The target was a bacterial plasmid maintenance system killer protein.

Target sequence: MEVQYEHKKLKKLCTDEREMKKKRSDIAGKLRLRIKALETAKSVGELSTHDPLGEWHQLSADRDGQWAGKLSGNYRLVIRPHDATEPWNSVTVTVIEIDDYH

Starting nanobody sequence: QWQLVESGGGLVQAGGSLRLSCTASGFTGPINIMGWYRQTAGNEREWVALINPGGYPSYADSVKGRFTISRDNAKNTVYLQMNSLKPEDTAVYYCTAGVLRGSGRIDQYWGQGTPVTVSS

Predicted starting complex, target first:
Amino acid sequence: MEVQYEHKKLKKLCTDEREMKKKRSDIAGKLRLRIKALETAKSVGELSTHDPLGEWHQLSADRDGQWAGKLSGNYRLVIRPHDATEPWNSVTVTVIEIDDYH
Amino acid sequence: QWQLVESGGGLVQAGGSLRLSCTASGFTGPINIMGWYRQTAGNEREWVALINPGGYPSYADSVKGRFTISRDNAKNTVYLQMNSLKPEDTAVYYCTAGVLRGSGRIDQYWGQGTPVTVSS
């Protein structure tokens, strides 16, 4: 899919292996896998098949239209699919944050 | 010929429980996402719960903690356990199944709907 980033610091963290290991060594391996899945999958709905360890799922109404993939027991990667009507058929997503969700 | 066969709807008192089920058959291609939407007269269908092929559920805030979705991939069946029902849960409940195509598109299919009425 086409992968966009909410801001430049997040893009650097998610796409630069040196920055990822420097700033977030705790999740670097999983973050790389989730980002690779986003880049490789043809649609948001394909993520659950393409990256089964990512535990990709839709978030509730206060995060309506957002999806998450697992980074650790405490952190998840939050994305916004660009198709608001059929989010699972989105071919473009924005990575919006790494969320602490325990 | 593809089918989505829903069952388990009906009339129930507030605070009661119902279990919905939906079996998918006759589809060409792998079933991906399954779940439930609901609709009241004059309104758009609203999301209730979805479950992916790996068994990871997602819920609307209005039902979280009261409803539980599950699936049996061997039977292509999705279940919705509805507990602590409220009059606001009164709606026609639609089963949905998404079929994954080789293009990566998910084609979404709908059941005919099963009415649920929750009386006060």

All structures were generated by a model, and the effects on binding were predicted from those interfaces rather than measured.

The first round made G104Y in the binder's CDR3, where Gly104 formed a backbone hydrogen bond with target Ser43. The edit was computed to be unfavorable, and the starting design remained the incumbent. The variant could not be placed reliably on the target. Glycine takes little room and permits unusual backbone angles, and the loop may have depended on either property.

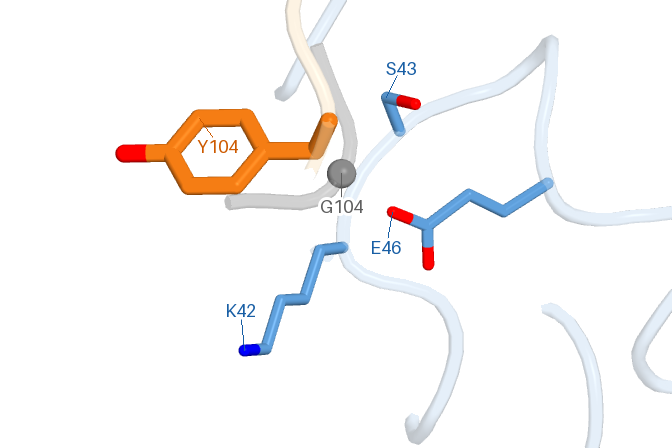
The G104Y edit, with the old residue in gray, the new one in orange and target Lys42, Ser43 and Glu46 in blue. Dashes in these pictures mark polar contacts in a single prediction; only those that persist from model to model count as bonds in the text.

Further along CDR3, Q108Y replaced a glutamine that lay against target Trp88. This edit was predicted to be deleterious and was dropped. No dependable bound structure emerged. Two aromatic rings can stack, but a rigid tyrosine may have been harder to accommodate here than the flexible glutamine.

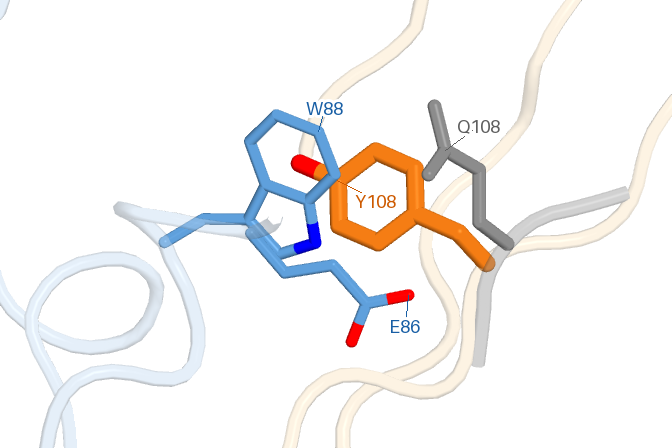
The Q108Y edit, shown with target Glu86 and Trp88.

Q108W then exchanged the same glutamine, still in contact with target Trp88 in the incumbent, for tryptophan. It too was computed to be unfavorable. The binding geometry was again uncertain, and together the two variants suggested that the neighboring target tryptophan did not make this a suitable site for a large ring.

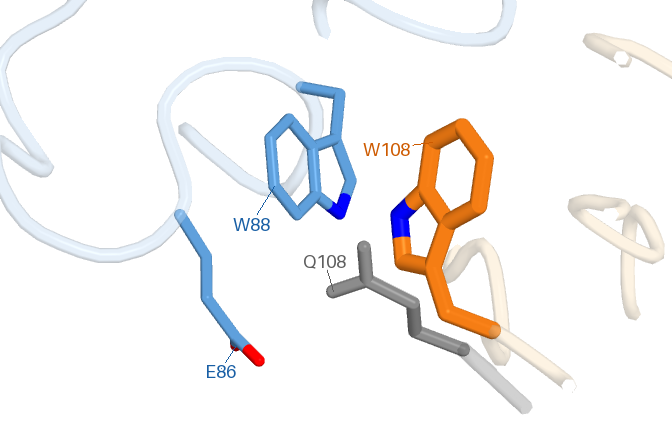
The Q108W edit beside target Glu86 and Trp88.

In CDR2, S58T added a methyl group to binder Ser58, which touched target Gln58 and hydrogen-bonded to its backbone. The edit was predicted to be beneficial, and the variant became the incumbent. Thr58 kept the packing against target Gln58 without the hydrogen bond, and binder Pro53 gained contact with target Thr49. In the framework, Trp47 lost its contacts with target Gln58 and Leu59, and Asp61 its hydrogen bond to target Ser60. The branched threonine may have steadied the strand and reseated CDR2, although these mixed changes offered no clear explanation.

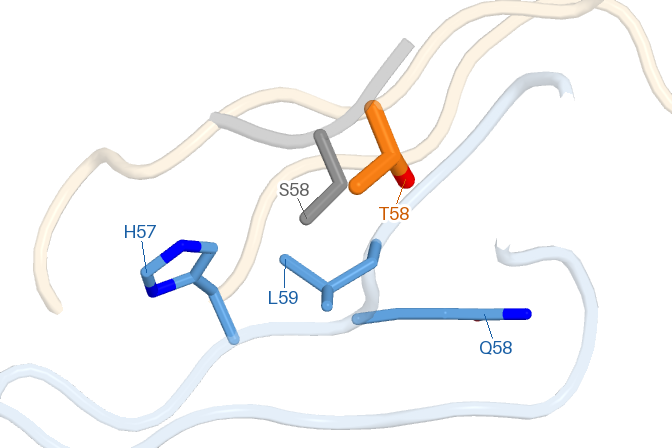
The S58T edit, with target His57, Gln58 and Leu59.

P30I changed a CDR1 proline that had no persistent contact with the target. Relative to the new incumbent, it was computed to be unfavorable, so proline stayed. The modelled complex was too uncertain to interpret. Proline restricts the backbone, and it may have helped shape CDR1 without touching the target itself.

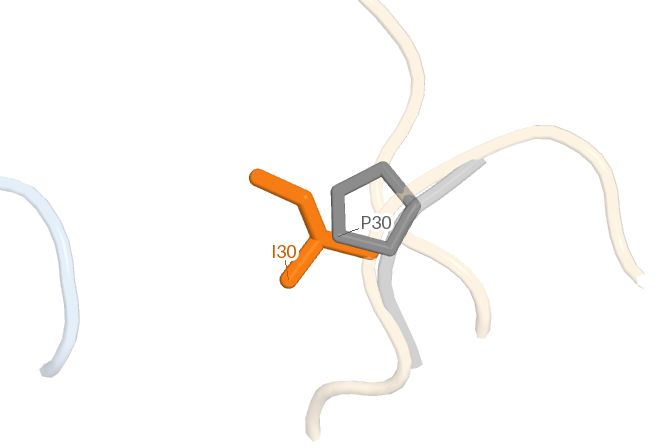
The P30I edit, with no target residue near enough to be drawn.

The next round put serine in place of CDR3 Gly104, the backbone partner of target Ser43. G104S was predicted to be strongly deleterious and was discarded. No reliable arrangement of the two proteins was found. Because serine is small, the bulk of a ring could not be the whole problem at this position, and a need for glycine itself seemed more likely.

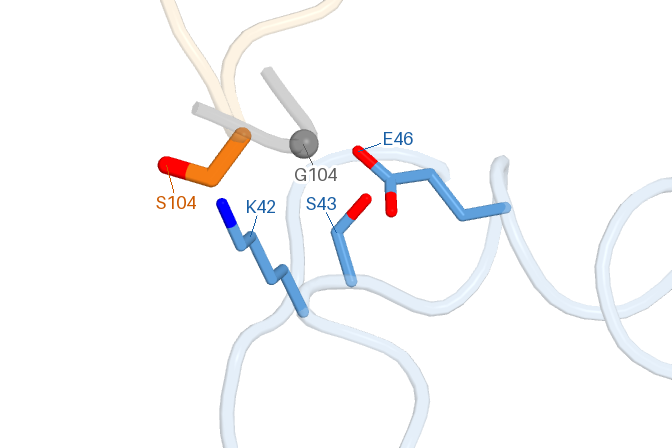
The G104S edit near target Lys42, Ser43 and Glu46.

G54L introduced a leucine in CDR2, where Gly54 made no consistent contact with the target. The change was computed to be strongly favorable and was carried forward with S58T. Leu54 rested against target Ser48 and Glu55, while binder Gln108 lost its contact with target Trp88. The leucine probably covered surface that glycine had left open, since even polar residues offer carbon atoms for packing.

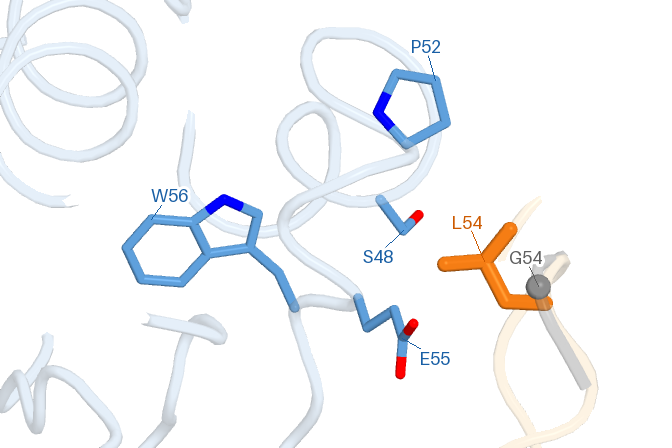
The G54L edit, with target Ser48, Pro52, Glu55 and Trp56.

I33M/Y56F altered two loops at once. Ile33 in CDR1 had no stable target contact, whereas Tyr56 in CDR2 hydrogen-bonded to target Glu55 and lay against both Glu55 and His57. The pair was predicted to be beneficial, and both edits entered the incumbent. Met33 reached target Trp88, and Phe56 retained the ring contacts without the hydrogen bond. Binder Leu54 shifted from target Glu55 to Pro52. A flexible methionine plausibly suited the tryptophan surface, and the tyrosine hydroxyl appeared dispensable, but neither edit was tested alone.

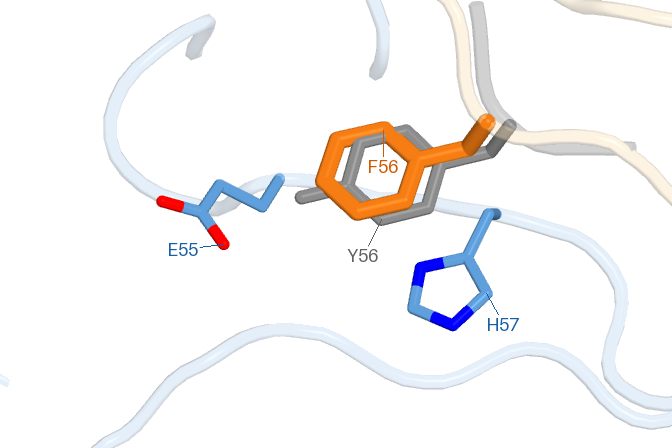
The Y56F edit, shown with target Glu55 and His57.

In CDR3, I106F replaced an isoleucine that contacted target Gly45 and Trp88 and made a backbone hydrogen bond with target Asn89. The edit was computed to be highly unfavorable, and Ile106 was retained. The variant had no trustworthy bound structure. A longer, flat ring may not have fitted the space that isoleucine occupied against these helical parts of the target.

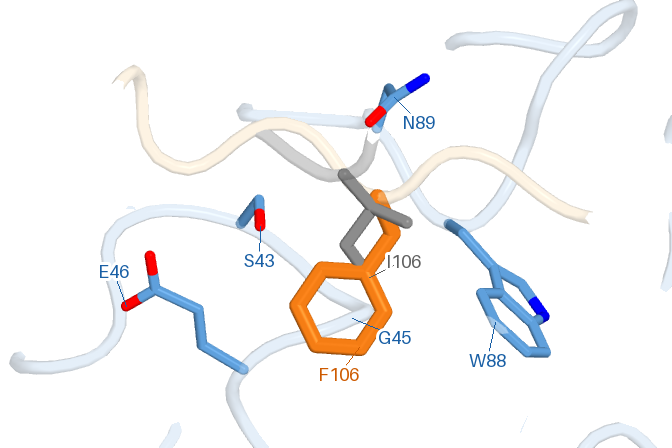
The I106F edit among target Ser43, Gly45, Glu46, Trp88 and Asn89.

G102M added a side chain to CDR3 Gly102, whose backbone hydrogen-bonded to target Lys42. Its effect was predicted to be neutral, and the incumbent was unchanged. Met102 preserved the backbone bond and added no contact, suggesting that there was room for a side chain but little for it to engage.

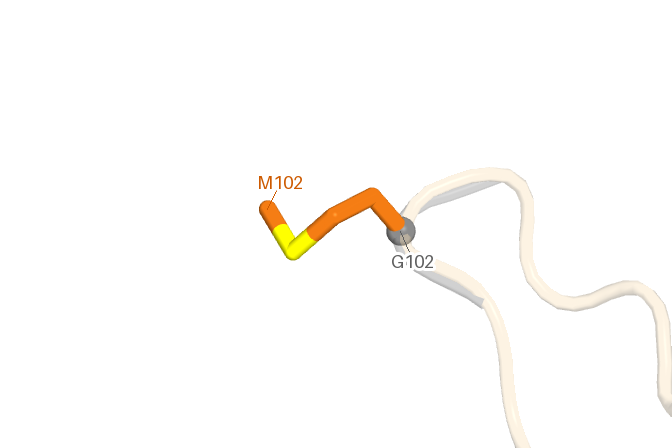
The G102M edit, with no target residue within drawing range.

P53Y substituted tyrosine for the CDR2 proline that sat against target Thr49. It was computed to be unfavorable and was not kept. Tyr53 nevertheless touched target Ser48 and Thr49 and hydrogen-bonded to the Ser48 backbone, while binder Asp61 gained packing and a backbone hydrogen bond with target Asp62. The added contacts did not explain the result. Losing the rigidity of proline, or bringing two acidic residues together, may have outweighed them.

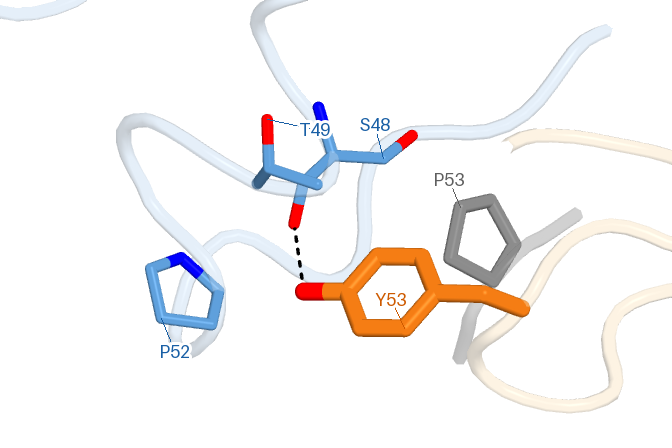
The P53Y edit, with target Ser48, Thr49 and Pro52.

Arg105 in CDR3 formed a salt bridge with target Glu86 and leaned on target Asn89. Its replacement by leucine, R105L, was predicted to be strongly deleterious, and arginine stayed. Leu105 still touched Asn89 but could not pair with Glu86. Contacts of binder Trp47 with target Trp88 and of binder Leu100 with target Glu46 also disappeared. The charge pair therefore seemed to help position more of the binder than this one residue.

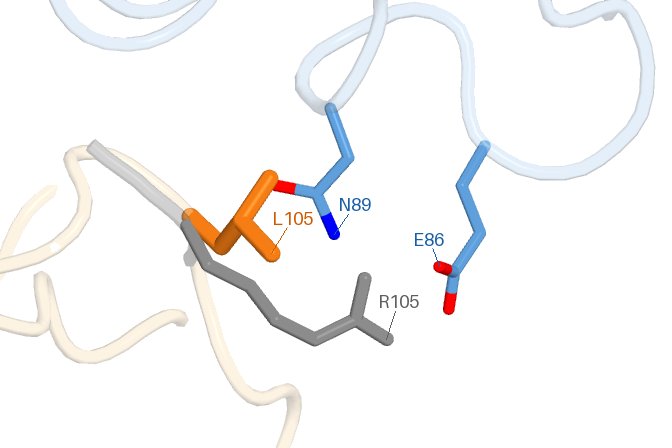
The R105L edit beside target Glu86 and Asn89.

F56M/G104V combined a change at CDR2 Phe56, which lay against target Glu55 and His57, with one at CDR3 Gly104, which bonded through its backbone to target Ser43. The combination was computed to be highly unfavorable, and neither edit was adopted. New contacts could not be assigned with confidence. The earlier results at position 104 made valine a plausible cause, although removal of the aromatic ring may also have contributed.

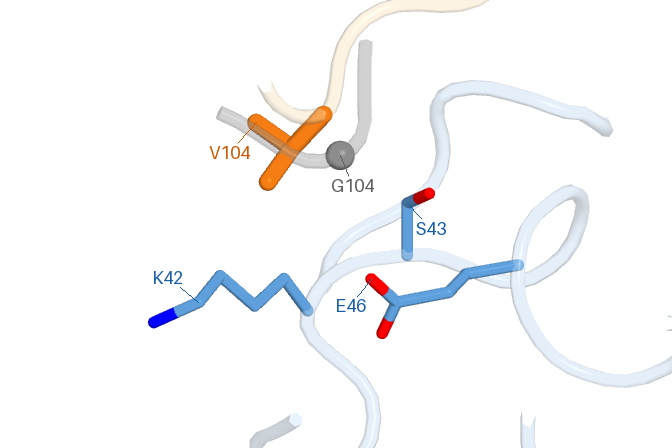
The G104V edit, shown with target Lys42, Ser43 and Glu46.

R105N placed a polar amide where binder Arg105 paired with target Glu86 and touched Asn89. This edit was predicted to be strongly deleterious and was set aside. The model did not settle on a binding mode. Asparagine is shorter than arginine and uncharged, so polarity alone apparently could not substitute for the salt bridge.

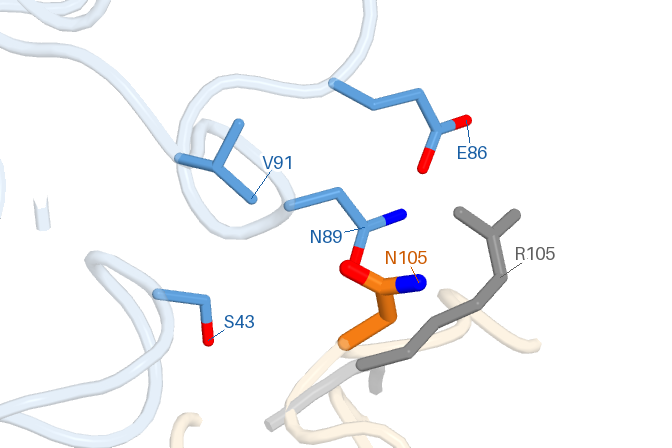
The R105N edit, with target Ser43, Glu86, Asn89 and Val91.

Y59R introduced a positive charge at CDR2 Tyr59, which only grazed target Ala61. The exchange was predicted to be neutral, and the incumbent kept its tyrosine. Arg59 made similarly marginal contact with Ala61, consistent with a peripheral position where neither side chain contributed much.

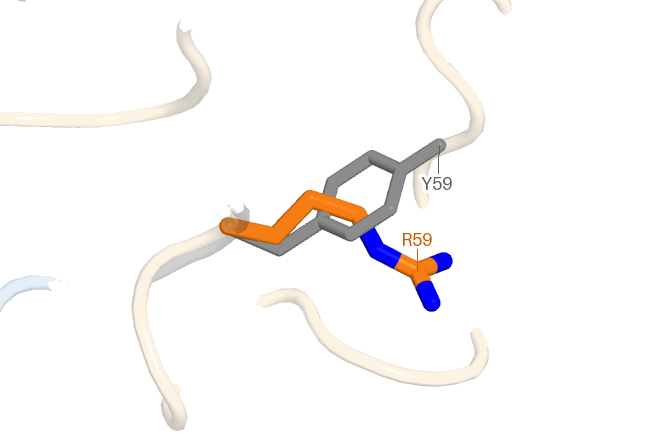
The Y59R edit, with no target residue close enough to appear.

R105S put a small hydroxyl side chain in place of the CDR3 arginine that engaged target Glu86 and Asn89. It was computed to be highly unfavorable, leaving the incumbent in place. No credible complex was obtained. Leucine, asparagine and serine all lacked the reach and positive charge of arginine, which was the simplest reading of their shared outcome.

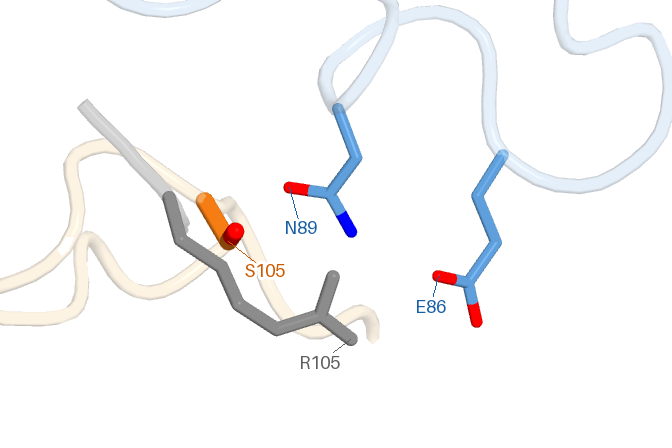
The R105S edit near target Glu86 and Asn89.

S103Q/G104H changed adjacent CDR3 residues: Ser103, which brushed target Lys42, and Gly104, with its backbone bond to target Ser43. Together they were predicted to be strongly deleterious, and both were discarded. The position of the binder on the target was uncertain. The outcome agreed with a requirement for glycine at position 104, but left the effect of Gln103 alone unknown.

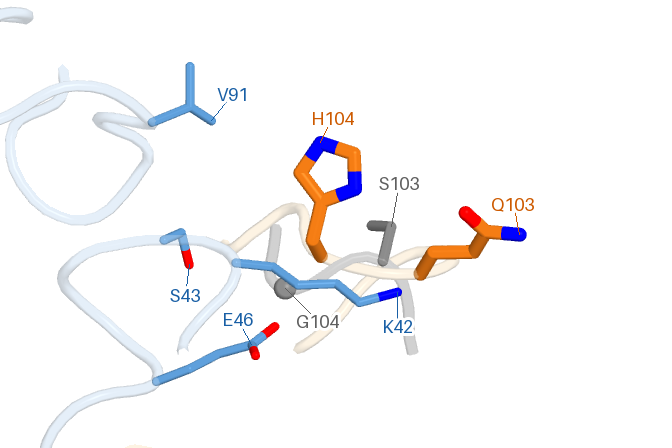
The S103Q/G104H edits, with target Lys42, Ser43, Glu46 and Val91.

L100N exchanged a CDR3 leucine that rested on target Glu46 for a polar residue of similar size. The edit was computed to be highly unfavorable and was not retained. Asn100 made no lasting target contact, and binder Trp47 and Thr58 lost their packing against target Trp88 and Ser60, respectively. Binder Gly104 gained a backbone hydrogen bond to target Glu46, and binder Gln108 regained contact with Trp88, but these did not compensate. Leucine probably helped seat the loop by covering the nonpolar part of the glutamate side chain.

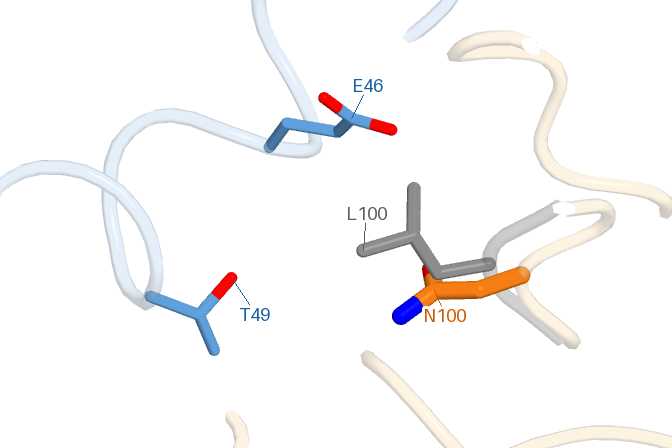
The L100N edit beside target Glu46 and Thr49.

G104T introduced threonine at the CDR3 glycine whose backbone bonded to target Ser43. It was predicted to be strongly deleterious, and the incumbent stood. As with every other replacement of this glycine, the complex could not be modelled reliably, again suggesting a backbone shape or close approach that tolerated side chains poorly.

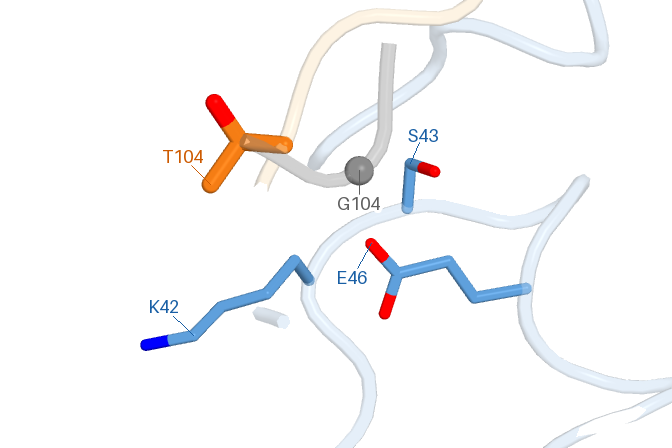
The G104T edit, with target Lys42, Ser43 and Glu46.

The best design overall carried I33M/G54L/Y56F/S58T. Together these edits were computed to be strongly favorable relative to the starting nanobody, and the interface was predicted with confidence.

Final nanobody sequence: QWQLVESGGGLVQAGGSLRLSCTASGFTGPINMMGWYRQTAGNEREWVALINPLGFPTYADSVKGRFTISRDNAKNTVYLQMNSLKPEDTAVYYCTAGVLRGSGRIDQYWGQGTPVTVSS

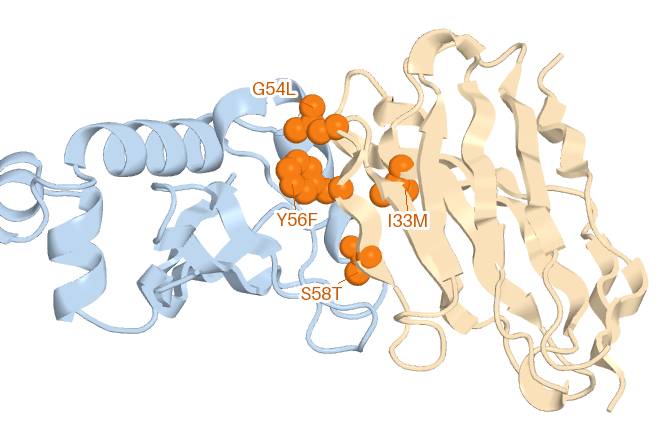
The whole final complex, with the target in pale blue, the binder in pale orange and the side chains that differ from the start as orange spheres.

For this target, the predictions favored preserving the CDR3 contacts. These called for a long, positive side chain at binder position 105 to pair with target Glu86, isoleucine at 106 against target Gly45 and Trp88, and nonpolar leucine at 100 against target Glu46. The backbones of binder residues 102 and 104 bonded to target Lys42 and Ser43, respectively. Position 102 tolerated methionine, whereas position 104 appeared to need glycine.

The predicted gains lay in CDR1 and CDR2 and mostly involved nonpolar packing. The clearest came from leucine at position 54, which ended against target Pro52. Threonine was favored at 58, where in the final model it touched target Ser60 and hydrogen-bonded to the backbone of target Gln58. Binder Met33 against target Trp88 and binder Phe56 against target Glu55 and His57 were favored as a pair. Around them, binder Asn32 and Asn52 bonded to the backbones of target Gly45 and Trp56, binder Pro53 met target Thr49, and framework Trp47 lay against target Gln58, Ala61 and Trp88.

The predictions argued against replacing binder Gly104, removing the charge at 105, placing asparagine at 100, introducing aromatic rings at 53, 106 or 108, or exchanging Pro30 for isoleucine. They favored a binder that kept its prolines, its key glycine and its salt bridge, and added hydrophobic side chains where open target surface lay within reach.